# Nanobody substitutions against a helical face of IrpA

The binder, a nanobody, covered a largely helical surface of iron-regulated protein A (IrpA) from *Synechococcus elongatus*, where valines and alanines lay among glutamines and charged residues. All structures and binding outcomes were predicted by computation, and none came from an experiment.

Target sequence: LITNQTIQGFVDQVVVPSYVSVAAGATQLEQALQTYQQAPTAANLEAARQAWRVARDRWEQTECFAFGPADSEGFDGAMDTWPIDRQGLKTAAAQPVEQREDSRKGFHAIEELLFAATEPTLSDRQHLVILATDLTKQAQGLVTRWQQASDQPAYRSVLLSAGSTDSAYPTLNAAGTEIVQGLVDSLSEVASEKIGGPLETQEPDRFESFVSRNTLSDLRNNWTGAWNVYRGQRSDGVAAGSLQQRLQQQHPVIAQQLDQQFATARQALWAIPEPIETNLASPRGKVAVLTAQTAIAAVSDTLERQVLPLVQ

Starting binder: EVQLLESGGGEVQPGGSLRLSCAASGFTFSAYAISWYRQAPGKQREWVSVIYTQGVTNNAESVKGRFTISRDNAKNTLYLQMSSLRAEDTAVYYCAADTYEWWSEDSYDYWGQGTLVTVKP

A model of the two together, with the target as the first chain:
């Protein structure tokens, strides 16, 4: 099922461009916050808030391939720890960011200072630039870890060497298992924790991006990231050698089922009224959320029960 | 309307040098990171290099130490200085701007038409 073209497409068409895009978004957020600090107008505040949402969108498309350096080398922790330590964040401005706990930096620390009040204070604006500079450094560092050798090989090289005796992936199927498991884990987490947790407790502030009302965008970008991995590219169509194309050729019934399940999950996610955080309370909103949860779980279940055995 | 126009490609001997340019218009060039990508015959497109708005750069391992990305914001122009060229550098080179807009969750980077670099065997 898995070929060298499958693995190369995953890395070069999806993973690397996605991390470059995250770093670009973080840089734009840093610049918007610098501009806002220097000229604290309503327009500049809105531009900074939009830049945060853009960077967040790009980051959320990378969740299903966090299995590499993002997870193991602390980038995900530094960039995306939630919940944050709100009390510690208030007192942390004098603390060097590289010495802070992960709960006092990253996307959600920036989110708190940028969105929780109608207008950030002067101290908040200064602190936001520090946080965004660190976010940019982490995002750029993640690109470096995938693309450049240092004391360890570039992670691109680790995956592209799959099937050699010297690889961390001794077979093509070992690399394929990691890719498919990443899809399963990401979509299962969306259904069971990101949606399921707030739905079970009926507490809207259990949605990860409650402060900015960005949770529905996060979930839609998780779906988009998984869809891009499945089809082997970030643009429309089906990439040659992609998981989707290989399944269509070798297991057409599974591929047709999975293609339909992805489409149903997308339709259900995009049918949820914005913001998901306030719509949880209404019967219509709750039905839309439950429908999306079920549809996303179906994608994850098919990947786990029918696709994962094909690469093991 | 966003436009990216690559130039400076051509034929070169192994070990030679070329300088690619990418002229940009239709957006605030200085506000975005700009990348070079390449696509060799019969292969998938791959990332080569990026320059961020603060001037920080990253390069793919295969070109590290041989290629230098730079930008001139006053001229809205991106550059790629290539040296120590090898046969495997033969490709069409594209510049790409990351101008993703949050209201369009499916928006793509803008791409140029490409410029061909041929390194003779």
């Amino acid at each position: 099922l898995i070929t060298n073209q499958t693995i190369q497409g995953f890395v070069d068409q999806v993973v690397v461009p996605s991390y470059v895009s995250v770093a670009a978004g973080a840089t734009q957020l840093e610049q918007a916050l610098q501009t806002y600090q220097q000229a604290p107008t309503a327009a500049n505040l809105e531009a900074a808030r939009q830049a945060w949402r853009v960077a967040r969108d790009r980051w959320e498309q990378t969740e299903c391939f966090a299995f590499g350096p993002a997870d193991s080398e602390g980038f995900d922790g530094a960039m995306d720890t939630w919940p944050i330590d709100r009390q510690g964040l208030k007192t942390a401005a004098a603390q060097p960011v590289e010495q802070r706990e992960d709960s006092r930096k990253g996307f959600h620390a920036i989110e708190e200072l940028l969105f929780a009040a109608t207008e950030p204070t002067l101290s908040d604006r200064q602190h936001l630039v520090i946080l965004a500079t660190d976010l940019t450094k982490q995002a750029q560092g993640l690109v470096t870890r995938w693309q450049q050798a240092s004391d360890q090989p570039a992670y691109r090289s680790v995956l592209l060497s799959a099937g050699s005796t010297d690889s961390a992936y001794p077979t093509l199927n070992a690399a394929g298992t990691e890719i498919v498991q990443g899809l399963v884990d990401s979509l299962s987490e969306v259904a069971s924790e990101k949606i399921g947790g707030p739905l079970e407790t009926q507490e809207p502030d259990r949605f990860e991006s409650f402060v900015s009302r960005n949770t529905l965008s996060d979930l839609r970008n998780n779906w988009t990231g998984a869809w891009n991995v499945y089809r082997g590219q970030r643009s429309d169509g089906v990439a040659a050698g992609s998981l989707q194309q290989r399944l269509q050729q070798q297991h057409p019934v599974i591929a047709q089922q999975l293609d339909q399940q992805f489409a149903t999950a997308r339709q259900a996610l995009w049918a949820i009224p914005e913001p998901i955080e306030t719509n949880l309370a209404s019967p219509r909103g709750k039905v839309a959320v439950l429908t999306a949860q079920t549809a996303i779980a179906a994608v994850s279940d098919t990947l786990e029960r029918q696709v994962l055995p094909l690469v093991q | 309307e966003v436009q990216l126009l690559e130039s400076g490609g051509g034929e070169v001997q192994p070990g030679g040098s070329l300088r690619l340019s990418c002229a940009a218009s239709g957006f605030t060039f200085s506000a975005y990171a700009i990348s070079w990508y390449r696509q060799a015959p019969g292969k998938q497109r791959e990332w080569v290099s990026v320059i961020y708005t603060q001037g920080v750069t990253n390069n793919a391992e295969s070109v590290k130490g041989r290629f230098t990305i730079s930008r001139d914001n006053a001229k809205n122009t991106l550059y790629l200085q290539m040296s120590s060229l090898r046969a495997e550098d033969t490709a069409v080179y594209y510049c790409a701007a990351d101008t993703y807009e949050w209201w369009s969750e499916d928006s793509y980077d803008y791409w140029g038409q490409g410029t061909l670099v041929t390194v003779k065997p």

Numbering is sequential along each chain and follows no antibody scheme. Each variant was built on and compared with the current lead, initially the starting binder.

## Thr53Ser and Gln54Gly

In the binder's CDR2, Thr53 hydrogen-bonded to target Gln31, and Gln54 to target Glu30. Together, the substitutions were predicted to favor binding, and both were carried forward. Ser53 kept its bond, while Gly54 only grazed target Thr27 and Gln31. Smaller residues may have let the loop settle, offsetting the lost bond to Glu30.

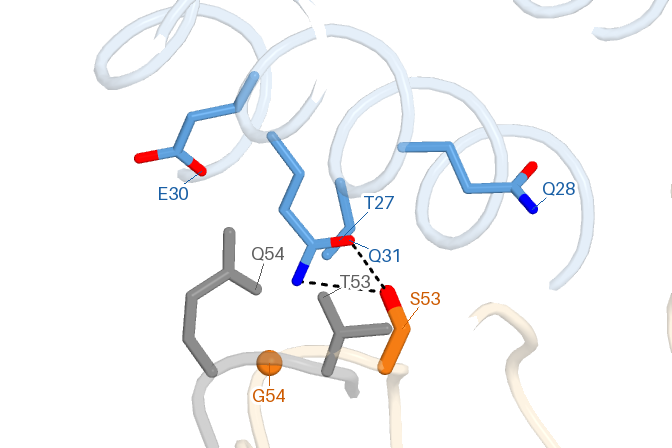
Thr53Ser and Gln54Gly, with old side chains gray, new ones orange, and target Thr27, Gln28, Glu30 and Gln31 blue. The close-ups each come from a single predicted structure, whose polar contacts are dashed; the text goes by what most predictions agree on, which may be fewer bonds.

## Asp98Gln

Asp98 in CDR3 hydrogen-bonded to target Ser21 and formed a salt bridge with target Arg58. Bearing Asp98Gln, the binder was predicted to bind far less strongly, and the lead was kept. No reliable binding geometry emerged, plausibly because neutral glutamine could not replace the charge pairing.

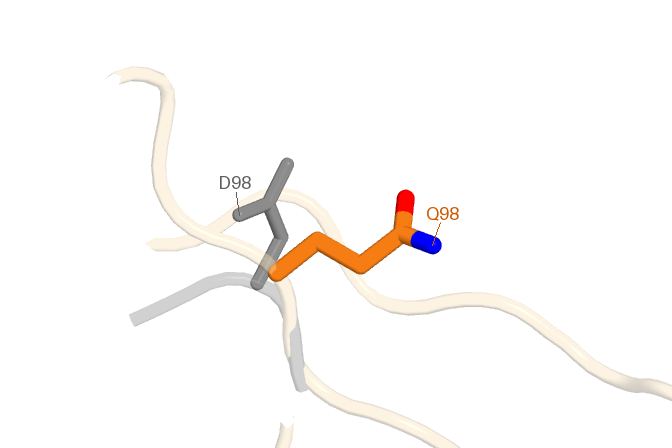
Asp98Gln, with the old binder superposed on the new pose.

## Ser53Thr and Asp98Ser

Binder Ser53 bonded to target Gln31, while Asp98 engaged target Ser21 and Arg58. The pair was expected to lower affinity sharply and was dropped. The binder's placement became uncertain. Since the starting design had accommodated Thr53, loss of the carboxylate was the likelier cause.

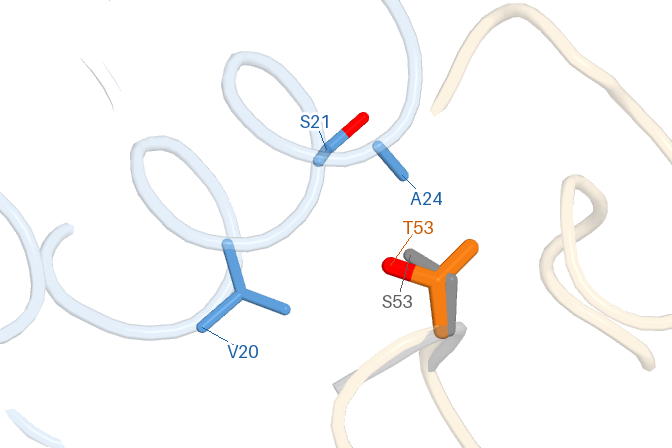
Ser53Thr with target Val20, Ser21 and Ala24, the old binder superposed on the new pose.

## Ser53Thr and Asp98Asn

This variant altered the same contacts with target Gln31, Ser21 and Arg58. Given these substitutions, binding was expected to be greatly diminished, and the lead stood. The complex could not be modelled confidently. Asparagine is close to aspartate in size but uncharged, suggesting that shape alone was insufficient.

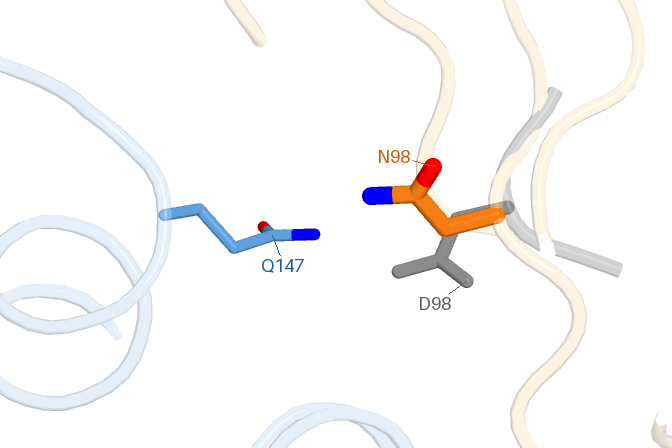
Asp98Asn with target Gln147, the old binder superposed on the new pose.

## Ala31Gly and Thr99Gln

Ala31 in CDR1 hydrogen-bonded through its backbone to target Gln28, and Thr99 in CDR3 brushed target Arg58. Applied to the current lead, the pair was predicted to disfavor binding strongly and was discarded. No dependable interface remained. Glycine may have loosened CDR1, or glutamine disturbed the neighboring Asp98.

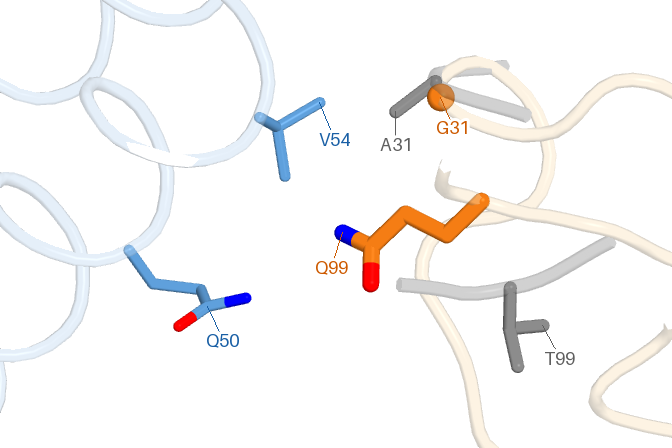
Thr99Gln and Ala31Gly with target Gln50 and Val54, the old binder superposed on the new pose.

## Ala31Leu and Tyr108Thr

Binder Ala31 bonded to target Gln28, and Tyr108 in CDR3 lightly touched target Arg234. With both substitutions, the binder was predicted to bind much less strongly, so neither was kept. Its orientation was unresolved, and the contacts offered no clear explanation.

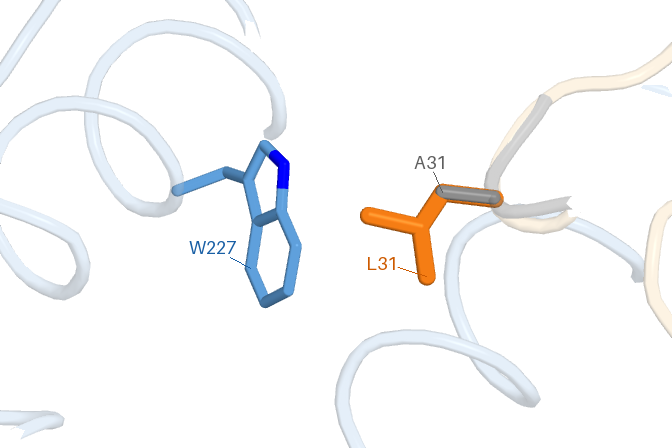
Ala31Leu with target Trp227, the old binder superposed on the new pose.

## Ala31Ser and Val56Ser

Binder Ala31 bonded to target Gln28, while Val56 in CDR2 rested against target Gln140. These substitutions were expected to raise affinity greatly, and the variant became the current lead. Ser31 preserved the backbone bond, and Ser56 gained a hydrogen bond to Gln140. A hydroxyl probably suited that target amide better than a hydrocarbon did, although neither substitution was tested alone.

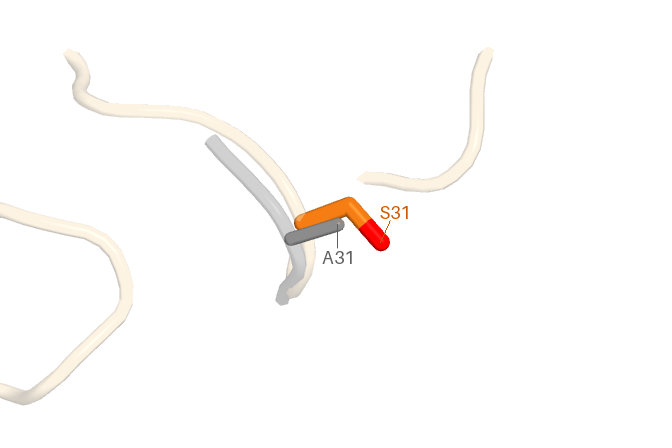
Ala31Ser in close-up.

## Val50Tyr and Tyr52Ile

In CDR2, Val50 contacted target Val20, and Tyr52 lay across target Ala23, Ala24, Thr27 and Gln140. Given both changes, modelled binding was greatly diminished, and the lead was retained. The binder had no trustworthy placement. Tyrosine may have crowded target Val20, while isoleucine lacked a broad ring to cover the small alanines.

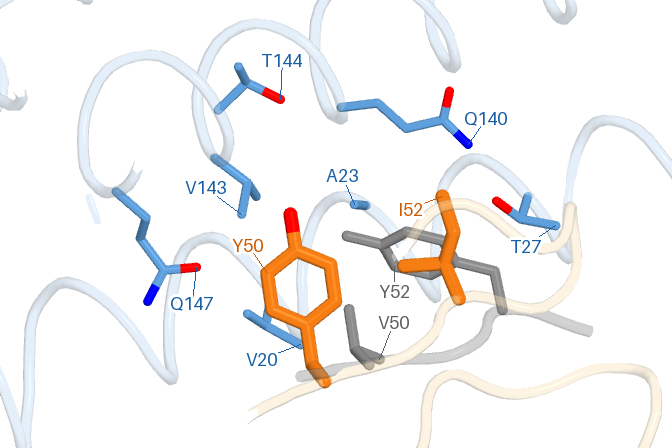
Tyr52Ile and Val50Tyr with target Val20, Ala23, Thr27, Gln140 and Val143.

## Val50Asp, Ser53His and Asp109Gln

Binder Val50 touched target Val20, Ser53 bonded to target Gln31, and Asp109 formed a salt bridge with target Arg234. The combination was predicted to disfavor binding heavily and was set aside. No reliable complex emerged. Placing a charge against valine, crowding CDR2 or removing the salt bridge could each have contributed.

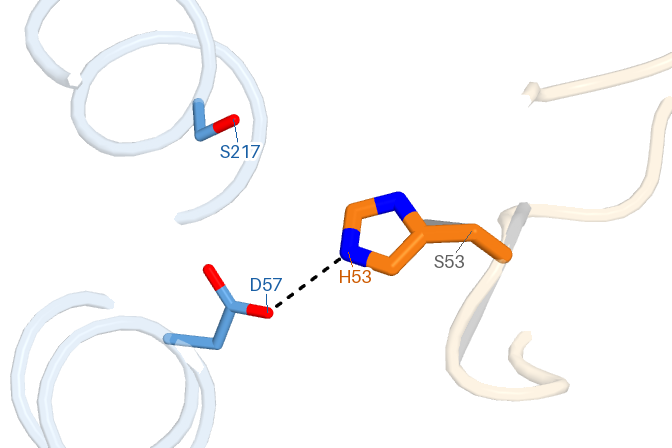
Ser53His with target Asp57 and Ser217, the old binder superposed on the new pose.

## Tyr52Phe and Ser56Gln

Binder Tyr52 covered target Ala23, Ala24, Thr27 and Gln140, and Ser56 hydrogen-bonded to the last of these. The substituted binder was predicted to bind less strongly and was not adopted. Phe52 retained the same partners, whereas Gln56 met target Gln140 without a hydrogen bond. Binder Trp47 also lost contact with target Val143. The missing serine bond was a plausible cause, though the tyrosine hydroxyl may also have mattered.

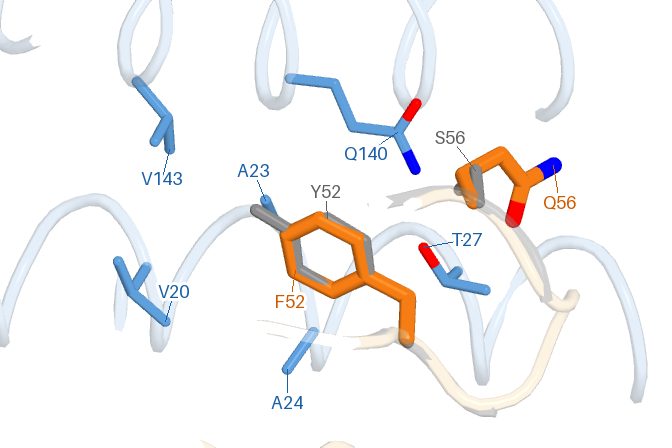
Tyr52Phe and Ser56Gln with target Ala23, Ala24, Thr27 and Gln140.

## Val50Thr, Asn59Tyr and Trp102Tyr

Binder Val50 contacted target Val20, the Asn59 backbone bonded to target Gln148, and Trp102 had no consistent partner in the current lead. The three substitutions were expected to raise affinity slightly and were carried forward. Thr50 and Tyr59 preserved the existing contacts, Tyr102 grazed target Asp57, and binder Lys64 gained a hydrogen bond to target Gln148. Threonine probably fitted because it resembles valine in shape, but the gain could not be assigned to one change.

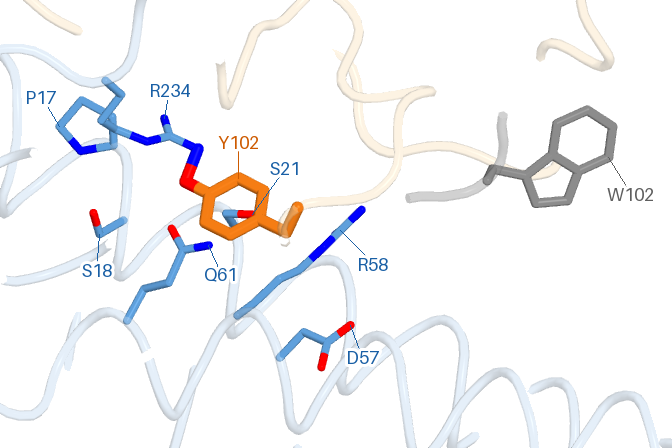
Trp102Tyr with target Ser21, Asp57, Arg58 and Gln61, the old binder superposed on the new pose.

## Asp98Asn and Tyr102Trp

Binder Asp98 engaged target Ser21 and Arg58, while Tyr102 skimmed target Asp57. Given this pair, binding was expected to be much diminished, and the lead stood. The docking was uncertain. Earlier leads had tolerated Trp102, again implicating the lost charge.

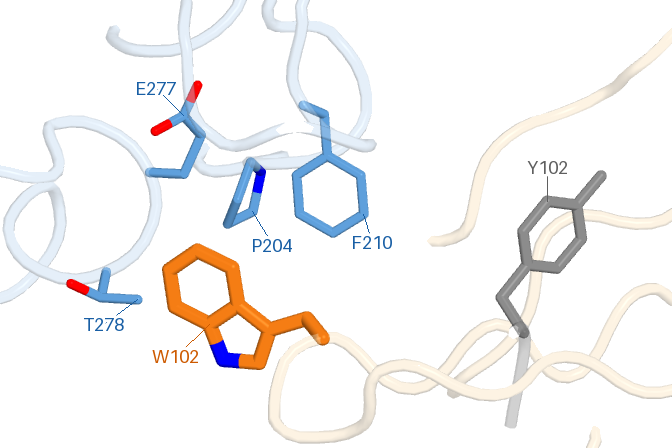
Tyr102Trp with target Pro204, Phe210, Glu277 and Thr278, the old binder superposed on the new pose.

## Gly54Trp and Tyr102Trp

Binder Gly54 made marginal contact with target Thr27 and Gln31, as did Tyr102 with target Asp57. Applied to the current lead, the two tryptophans were predicted to disfavor binding strongly and were dropped. No credible placement was found, perhaps because CDR2 could not accommodate an indole at position 54.

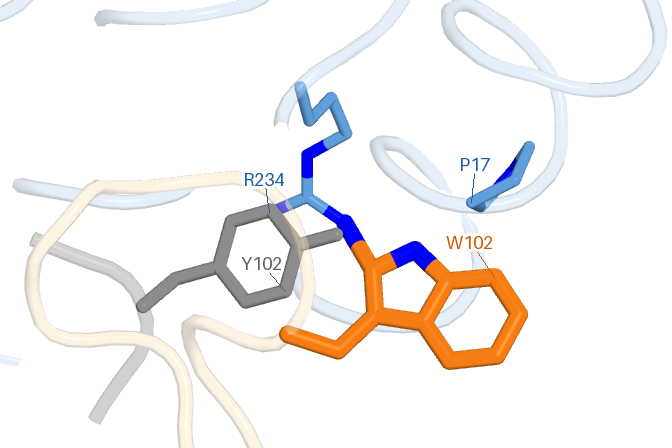
Tyr102Trp with target Pro17 and Arg234, the old binder superposed on the new pose.

## Ser31Trp and Tyr102Trp

The backbone of binder Ser31 bonded to target Gln28, and Tyr102 brushed target Asp57. Bearing both substitutions, the binder was predicted to bind far less strongly, leaving the lead unchanged. The interface was ill-defined. As with leucine, bulk at binder position 31 may have been responsible.

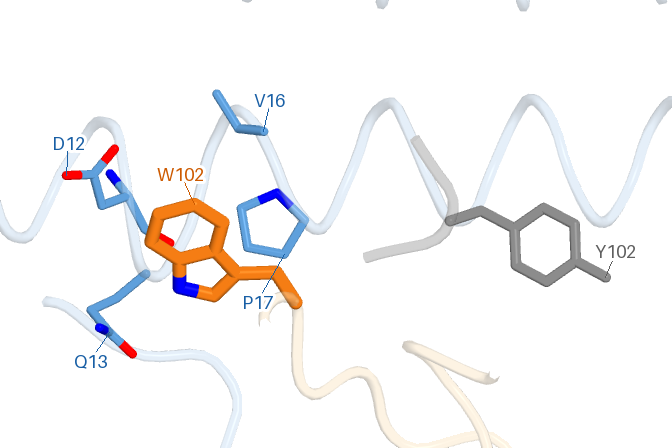
Tyr102Trp with target Asp12, Gln13, Val16 and Pro17, the old binder superposed on the new pose.

## Ser53Gln, Gly54Ser and Tyr102Glu

Binder Ser53 bonded to target Gln31, Gly54 grazed target Thr27 and Gln31, and Tyr102 skimmed target Asp57. The substitutions were expected to raise affinity slightly and were retained. Gln53 kept a backbone bond to target Gln31, lay against target Thr27 and hydrogen-bonded to the backbone of target Ala24. Ser54 remained peripheral, and Glu102 had no stable partner. Binder Trp103 gained contacts with target Asn221 and Trp270, and Tyr100 a backbone bond to target Arg58. Either glutamine's longer reach or a repositioned CDR3 could explain the gain.

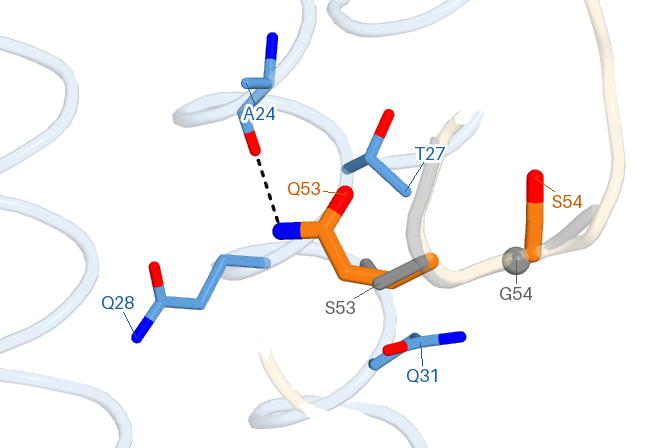
Ser53Gln and Gly54Ser with target Ala24, Thr27, Gln28 and Gln31.

## The final design and the target's preferences

This last variant ranked best overall, with predicted binding far better than that of the starting binder.

Final binder: EVQLLESGGGEVQPGGSLRLSCAASGFTFSSYAISWYRQAPGKQREWVSTIYQSGSTNYAESVKGRFTISRDNAKNTLYLQMSSLRAEDTAVYYCAADTYEEWSEDSYDYWGQGTLVTVKP

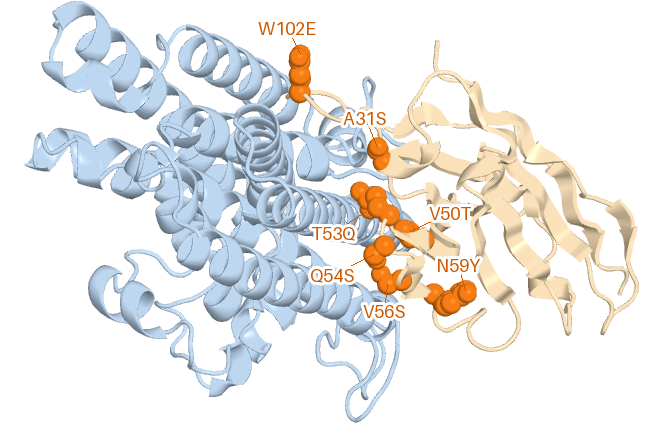
The final complex, with the target pale blue, the binder pale orange and side chains that differ from the start as orange spheres.

The predictions most consistently favored aspartate at binder position 98, paired with target Arg58 and Ser21. They also favored a compact, branched residue at 50 against target Val20, tyrosine at 52 over target Ala23 and Ala24, and a small hydrogen-bonding residue at 56 facing target Gln140. Serine or glutamine suited binder position 53, glycine or serine 54, and alanine or serine 31.

In the final model, binder Trp47 covered target Val16, Val20 and Val143, and Tyr100 lay against target Val54, Asp57 and Arg58. Binder Glu46, Glu105, Asp106 and Asp109 paired with target Arg156, Arg266, Arg231 and Arg234, respectively. None of these contacts was tested in isolation.

The predictions argued against neutralizing binder Asp98. Less conclusively, because the changes came in combinations, they disfavored bulky residues at binder positions 31 and 54, glycine at 31, charge or bulk at 50, and loss of the ring at 52.